Mutating a minibinder against fission yeast profilin

The target is profilin from Schizosaccharomyces pombe.

Target sequence: MSWQAYVDTSLLGTGKIDRAAIVSRAGDSVWAASAGFNLSPQEIQGLAAGFQDPPSMFGTGIILAGQKYITIRAEGRSIYGKLQKEGIICVATKLCILVSHYPETTLPGEAAKITEALADYLVGVGY

Starting binder sequence: SQEEEFIAEVMRLQRKAVNAKTKKQEKKVEKDIEKLIKKMMKAYKGNPEAQKKLKEALKKVKEGKESSLFILFPLFHLIMKIAAQ

Predicted starting complex, target first:
């Protein structure tokens, strides 16, 4: 079983998330990513640092794949951002961070529900 | 293959679950998940680990306390694990 299968089936396969990635909790590697969703080393490091101090993300925003999202939630394991009608859902588990981008046609709550459910599953199996 | 058919059904049910807006639609998804689990139990009768996981999933969907996605993700994982053997 591969991390790419979770991106492709569990996130993209819902039809509500159009770009996704799974990165290490330390922010030092990308375990899987959808085509064209290119997360730089600086971006994933910054995201991982945000989970160490979530309130700071309201001041800096969320920078992923060359885009800056306005932070609308940053607490605990969850950091959510918006850019106009699109958005980003980031959820940390013990060992990784799930990153889901959703288009205008997806409600933020739909994307959050899907991403949080996968995080719950991964935590439950030790990730 | 049979695993491809099961994966296709998991994906179909994931889409139905995320699009369900009424309790009637949610209950329909739950019934379809039960049907899938029972088909998988029959298909994997000679696999005790699979039987244990499928019985747990069946109990959870009948209790209705967990979201359909939380139930479907473990089924996807199980199918992929079996397909890799």
């Amino acid at each position: 079983m591969s991390w790419q299968a979770y991106v492709d089936t569990s996130l993209l396969g819902t039809g509500k998330i159009d770009r996704a990635a799974i990165v290490s909790r330390a922010g030092d590697s990308v375990w899987a990513a959808s085509a064209g969703f290119n997360l730089s080393p600086q971006e994933i490091q910054g995201l991982a640092a945000g989970f160490q101090d979530p309130p700071s993300m309201f001041g800096t925003g969320i920078i992923l794949a060359g885009q800056k999202y306005i932070t609308i939630r940053a607490e605990g394991r969850s950091i959510y951002g918006k850019l106009q009608k699109e958005g980003i859902i980031c959820v940390a588990t013990k060992l990784c961070i799930l990153v889901s981008h959703y288009p205008e046609t997806t409600l933020p709550g739909e994307a959050a529900k899907i991403t949080e459910a996968l995080a719950d599953y991964l935590v439950g199996v030790g990730y | 293959s049979q695993e491809e058919e099961f994966i296709a059904e998991v994906m179909r049910l994931q889409r139905k679950a995320v699009n369900a807006k009424t309790k009637k639609q949610e209950k329909k998804v739950e019934k379809d998940i039960e049907k899938l689990i029972k088909k998988m139990m029959k298909a994997y009768k000679g696999n005790p680990e699979a039987q244990k996981k499928l019985k747990e999933a069946l109990k959870k969907v009948k209790e209705g306390k967990e979201s359909s996605l939380f139930i479907l993700f473990p089924l996807f994982h199980l199918i992929m694990k079996i397909a890799a053997q």

However plausible they look, all structures and binding effects here are computed predictions, not measurements.

Q: The binder's M11, in helix 1, rests against profilin's T9. How does M11→E alter the way the binder recognises the target?

A: Predicted recognition is about the same, so M11 stays. Glutamate still touches T9 and adds a hydrogen bond to it, which perhaps only repays the cost of taking a charged group partly out of water.

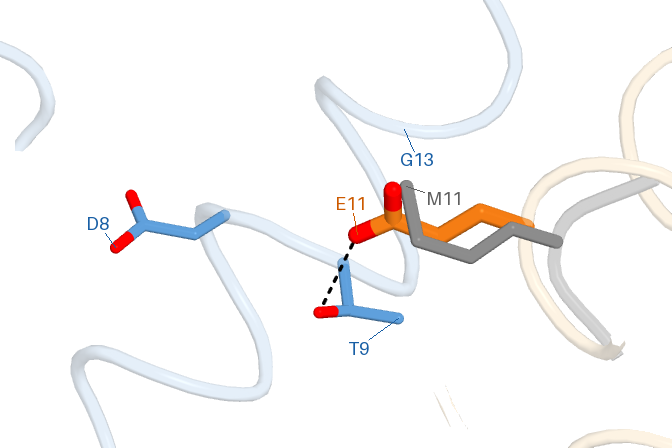
M11→E beside profilin's D8, T9 and G13, with the old side chain gray, the new one orange and target residues blue. Each close-up shows one of several predicted models, with close polar atoms joined by dashes; the text counts only contacts that most of the models share.

Q: R15, in binder helix 1, hydrogen-bonds to the backbone of profilin's G13 and leans on T14. Would R15→Q be expected to raise or lower binding?

A: Neither, most likely, and arginine stays. Glutamine makes both contacts too, which suggests that the positive charge is dispensable.

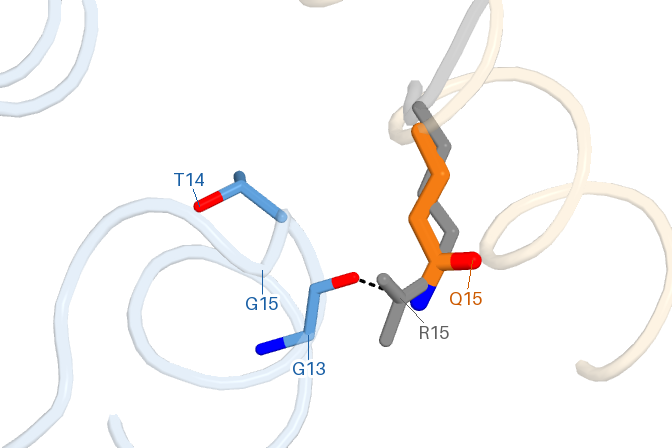
R15→Q with profilin's G13, T14 and G15.

Q: H77, in binder helix 4, touches profilin's M1 and Y121 and hydrogen-bonds to Y6. What happens to binding with H77→V?

A: Predicted binding decreases, and the mutation is dropped. No reliable bound arrangement emerges, so one can only guess that short, branched valine fits this spot poorly.

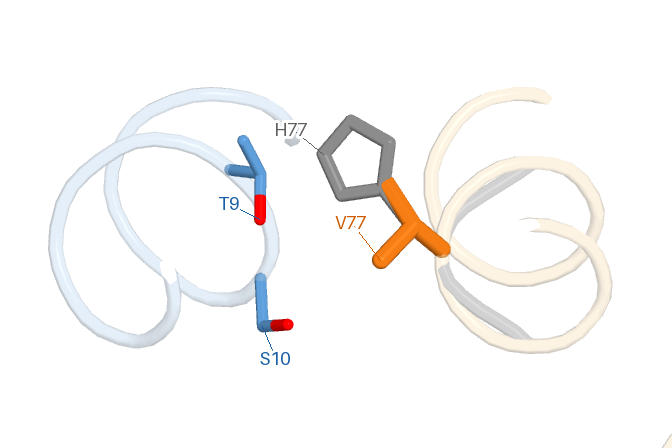
H77→V near profilin's T9 and S10, with the old binder laid onto the new pose.

Q: How does R15→L, replacing the binder arginine that meets profilin's G13 and T14, alter recognition?

A: Predicted recognition worsens sharply, with no dependable placement of the binder, and R15 remains. Unlike arginine and glutamine, leucine has no side-chain hydrogen-bond donor to offer the G13 backbone, a plausible reason for the difference.

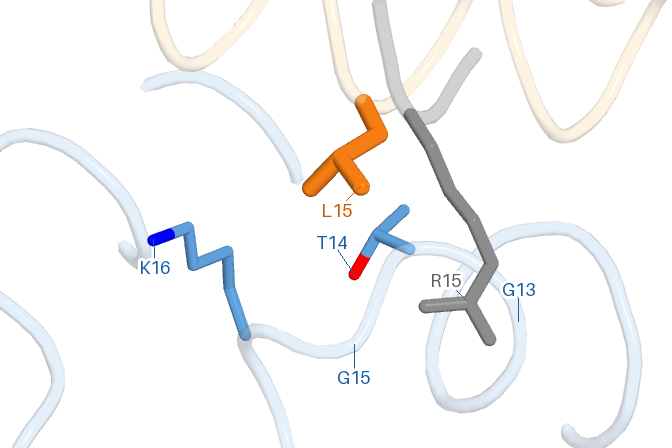
R15→L with profilin's G13, T14, G15 and K16.

Q: The binder's H77 still meets profilin's M1, Y6 and Y121. Would H77→P be expected to raise or lower binding?

A: Raise it, most likely, making this the best design so far. Proline keeps only the M1 contact, while the binder's F76 shifts from profilin's A5 to M1 and its M80 reaches A5. The binder's M11 also leaves profilin's T9. Proline often bends a helix, so the benefit may come from reseating helix 4.

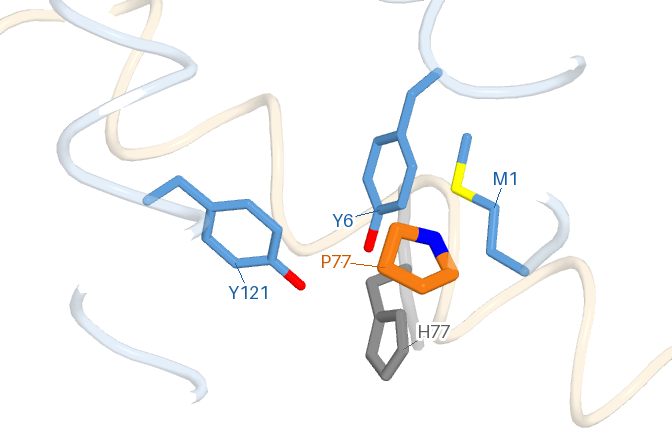
H77→P with profilin's M1, Y6 and Y121.

Q: E9, in binder helix 1, has no lasting contact with profilin. Suppose we introduce E9→Q: what happens to binding?

A: Computed binding increases, and the mutation is carried forward. Glutamine removes a negative charge but also stays clear of the target, so contacts do not explain the gain.

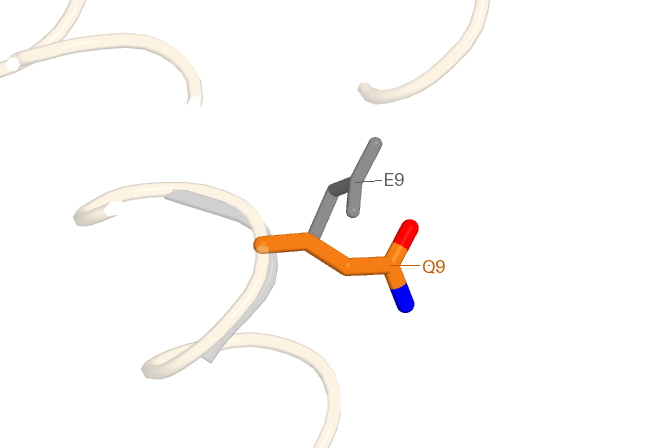
E9→Q, with no profilin residue close enough to draw.

Q: In binder helix 4, F70 lies against profilin's D120 and Y121, P74 against Y121, and F76 against M1 and T9. How do F70→K, P74→A and F76→L together alter recognition?

A: Predicted recognition improves, and all three are kept. K70 and A74 retain their predecessors' partners, while L76 touches only M1. In helix 1, M11 regains profilin's T9, V18 reaches its E110, and the backbone of A17 hydrogen-bonds to its K113. Lysine may suit acidic D120, and alanine generally favors a helix, but no single mutation can take the credit.

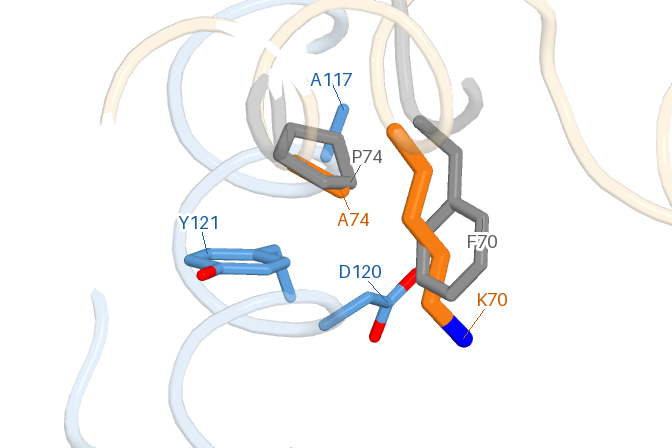
F70→K and P74→A with profilin's A117, D120 and Y121.

Q: The binder's P77 now nestles among profilin's M1, Y6 and Y121. Relative to the best design so far, would P77→D be expected to raise or lower binding?

A: Neither; predicted binding is essentially level, and proline stays. Aspartate keeps all three partners and hydrogen-bonds to both tyrosines. Losses elsewhere may offset that: the binder's N19 gives up its hydrogen bond to profilin's K16, and its K70 parts from D120.

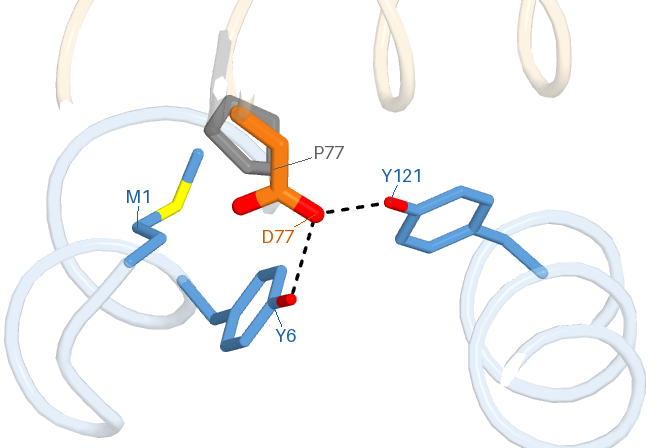
P77→D with profilin's M1, Y6 and Y121.

Q: F73, in binder helix 4, sits against profilin's S10, A117, L118 and Y121. What happens to binding if we introduce F73→L?

A: Predicted binding falls steeply, and F73 is retained. The complex has no trustworthy modelled structure. Leucine is hydrophobic too, but probably cannot fill this largely nonpolar patch as a broad, flat ring does.

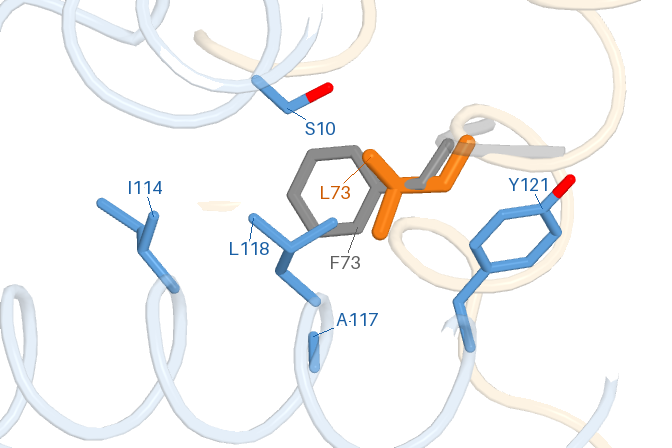
F73→L with profilin's S10, I114, A117, L118 and Y121.

Q: How does P77→A, at the binder proline touching profilin's M1, Y6 and Y121, alter recognition?

A: Recognition is predicted to worsen, so P77 stays. Alanine reaches only M1, and the binder's M11 slips off profilin's T9. Like valine earlier, alanine offers neither proline's backbone constraint nor aspartate's hydrogen bonds, which may be alternative ways to suit this site.

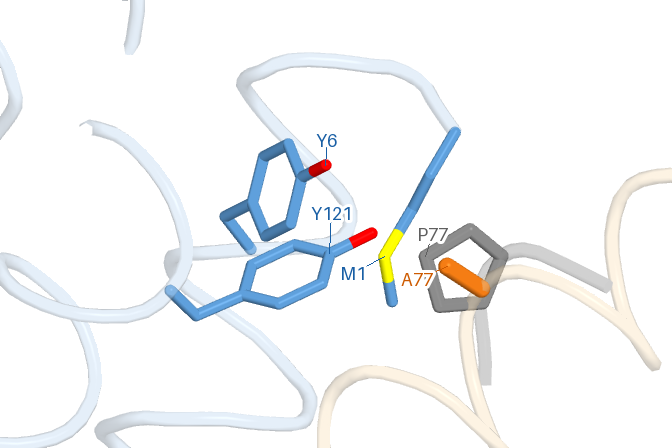
P77→A with profilin's M1, Y6 and Y121.

Q: The binder's K70 contacts profilin's D120 and Y121, its A74 contacts Y121, and its L76 contacts M1. Would K70→F, A74→V and L76→F together be expected to raise or lower binding?

A: Lower it greatly, the prediction says, and none is kept. All three positions hold their partners, and F76 adds profilin's T9. However, the binder's P77 loses Y121, and its M80 loses M1 and A5. The added bulk may lever the end of helix 4 away, though the mutations' separate effects are unknown.

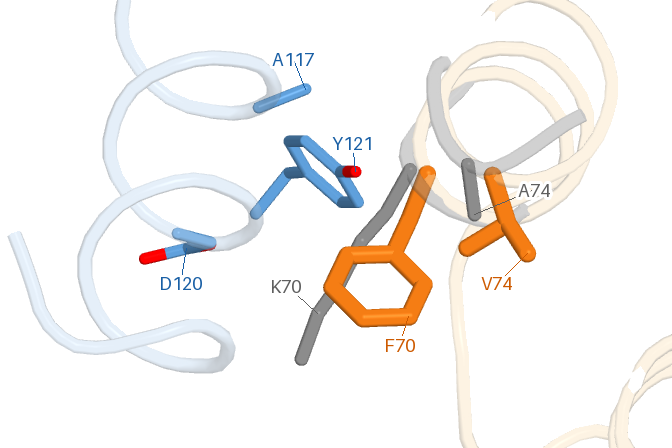
K70→F and A74→V with profilin's A117, D120 and Y121.

Q: Suppose F73→M replaces the binder's ring amid profilin's S10, A117, L118 and Y121. What happens to binding?

A: Computed binding drops a long way, and phenylalanine stays. Methionine trades Y121 for profilin's I114. The binder also loses contacts with profilin's K113 and E110, and its K21 comes near the like-charged K16 of the target. A flexible chain seems a poor substitute for a ring that reaches Y121.

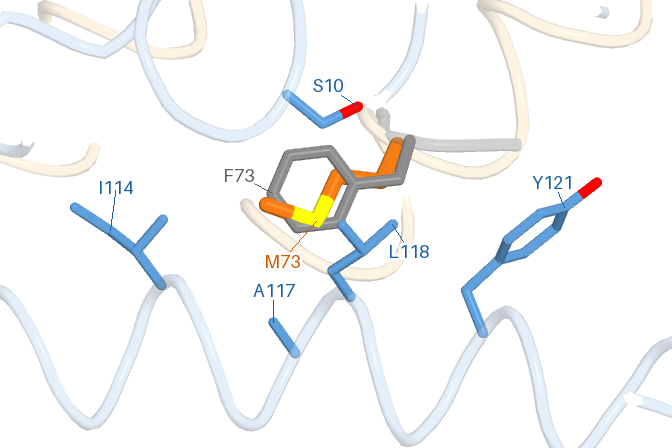
F73→M with profilin's S10, I114, A117, L118 and Y121.

Q: The binder's R15 currently rests on profilin's T14, its F73 on the patch around L118, and its L76 on M1. How do R15→S, F73→I and L76→G alter recognition?

A: Predicted recognition becomes far worse, with no convincing docked position, and the set is discarded. All three side chains shrink, and glycine tends to loosen helices. Losing the ring fits the earlier results at 73, but the blame cannot be divided.

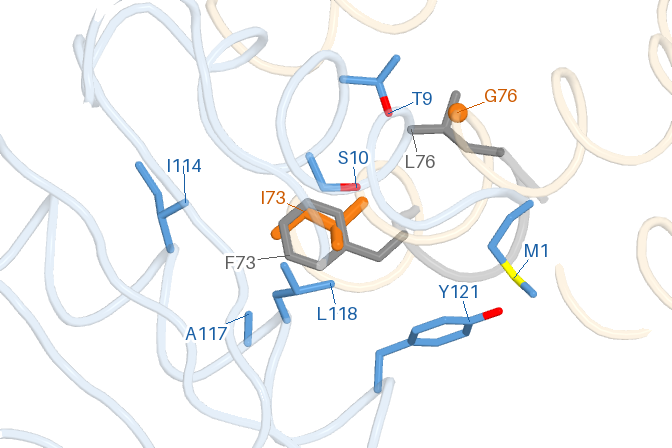
F73→I and L76→G with profilin residues including M1, T9, L118 and Y121.

Q: The binder's M11 touches profilin's T9 and G13, its Q51 in helix 3 has no steady target partner, and its M80 in helix 4 touches M1 and A5. Would M11→I, Q51→V and M80→Q be expected to raise or lower binding?

A: Raise it, most likely, and this becomes the best design so far. I11 keeps T9, V51 stays off the target, Q80 only grazes M1, and the binder's V18 loses profilin's E110. These thinner contacts do not account for the gain, which belongs to the three mutations as a group.

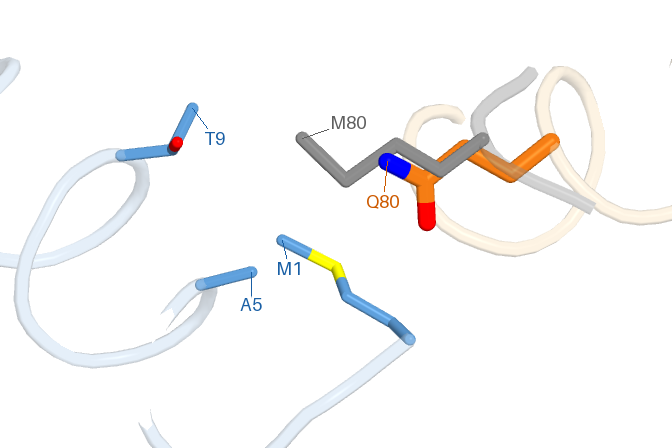
M80→Q with profilin's M1, A5 and T9.

Q: I79, in binder helix 4, makes no sustained contact with profilin. What happens to binding with I79→V?

A: Predicted binding stays put, and isoleucine remains. Valine does not engage the target either, which may be why the trim is tolerated, even though the binder's P77 loses touch with profilin's Y121.

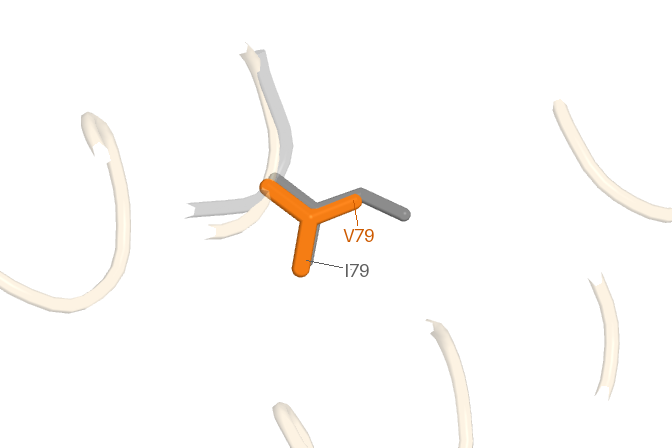
I79→V, with no profilin residue near enough to show.

Q: The binder's L76, in helix 4, now lies against profilin's M1 and T9. How does L76→H alter recognition?

A: Modelled recognition improves, and histidine is kept. It touches the same two residues, so the contacts give no clear cause. A compact, partly polar ring may suit a spot between methionine and threonine.

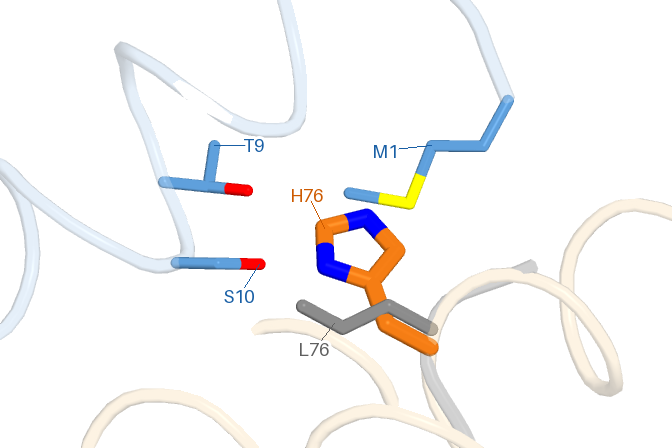
L76→H with profilin's M1, T9 and S10.

That design is the best overall, and it is predicted to bind far better than the start. It carries E9→Q, M11→I, Q51→V, F70→K, P74→A, F76→H, H77→P and M80→Q.

Final sequence: SQEEEFIAQVIRLQRKAVNAKTKKQEKKVEKDIEKLIKKMMKAYKGNPEAVKKLKEALKKVKEGKESSLKILFALHPLIQKIAAQ

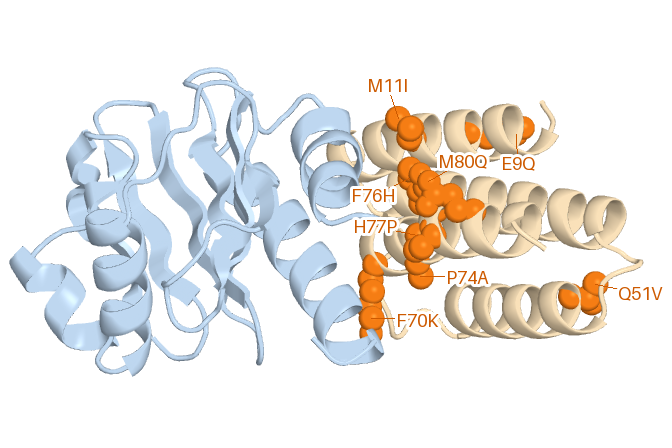
The final complex, with profilin pale blue, the binder pale orange and side chains that differ from the start as orange spheres.

The predictions favor a binder that holds profilin with helices 1 and 4. In helix 4, they favor phenylalanine at 73, against profilin's S10, A117, L118 and Y121, with the binder's L69 covering the target's K113 and I114. Lysine at 70 and a small alanine at 74 do well beside profilin's Y121, though they were only tested in combination. Histidine is preferred to leucine at 76, and proline does well at 77, with aspartate about equal.

In helix 1, the predictions favor a long hydrogen-bond donor at 15, arginine or glutamine, facing the backbone of profilin's G13. The final model also has hydrogen bonds from the binder's Q14, A17 backbone and N19 to profilin's T9 backbone, K113 and K16, respectively. The binder's V18 lies against the target's T14, K16 and I114, and its loop residue K21 forms a salt bridge with E110. None of those five binder positions was varied.

The predictions argue against nonaromatic replacements at 73, leucine at 15, valine or alanine at 77, and adding hydrophobic bulk at 70, 74 and 76 together.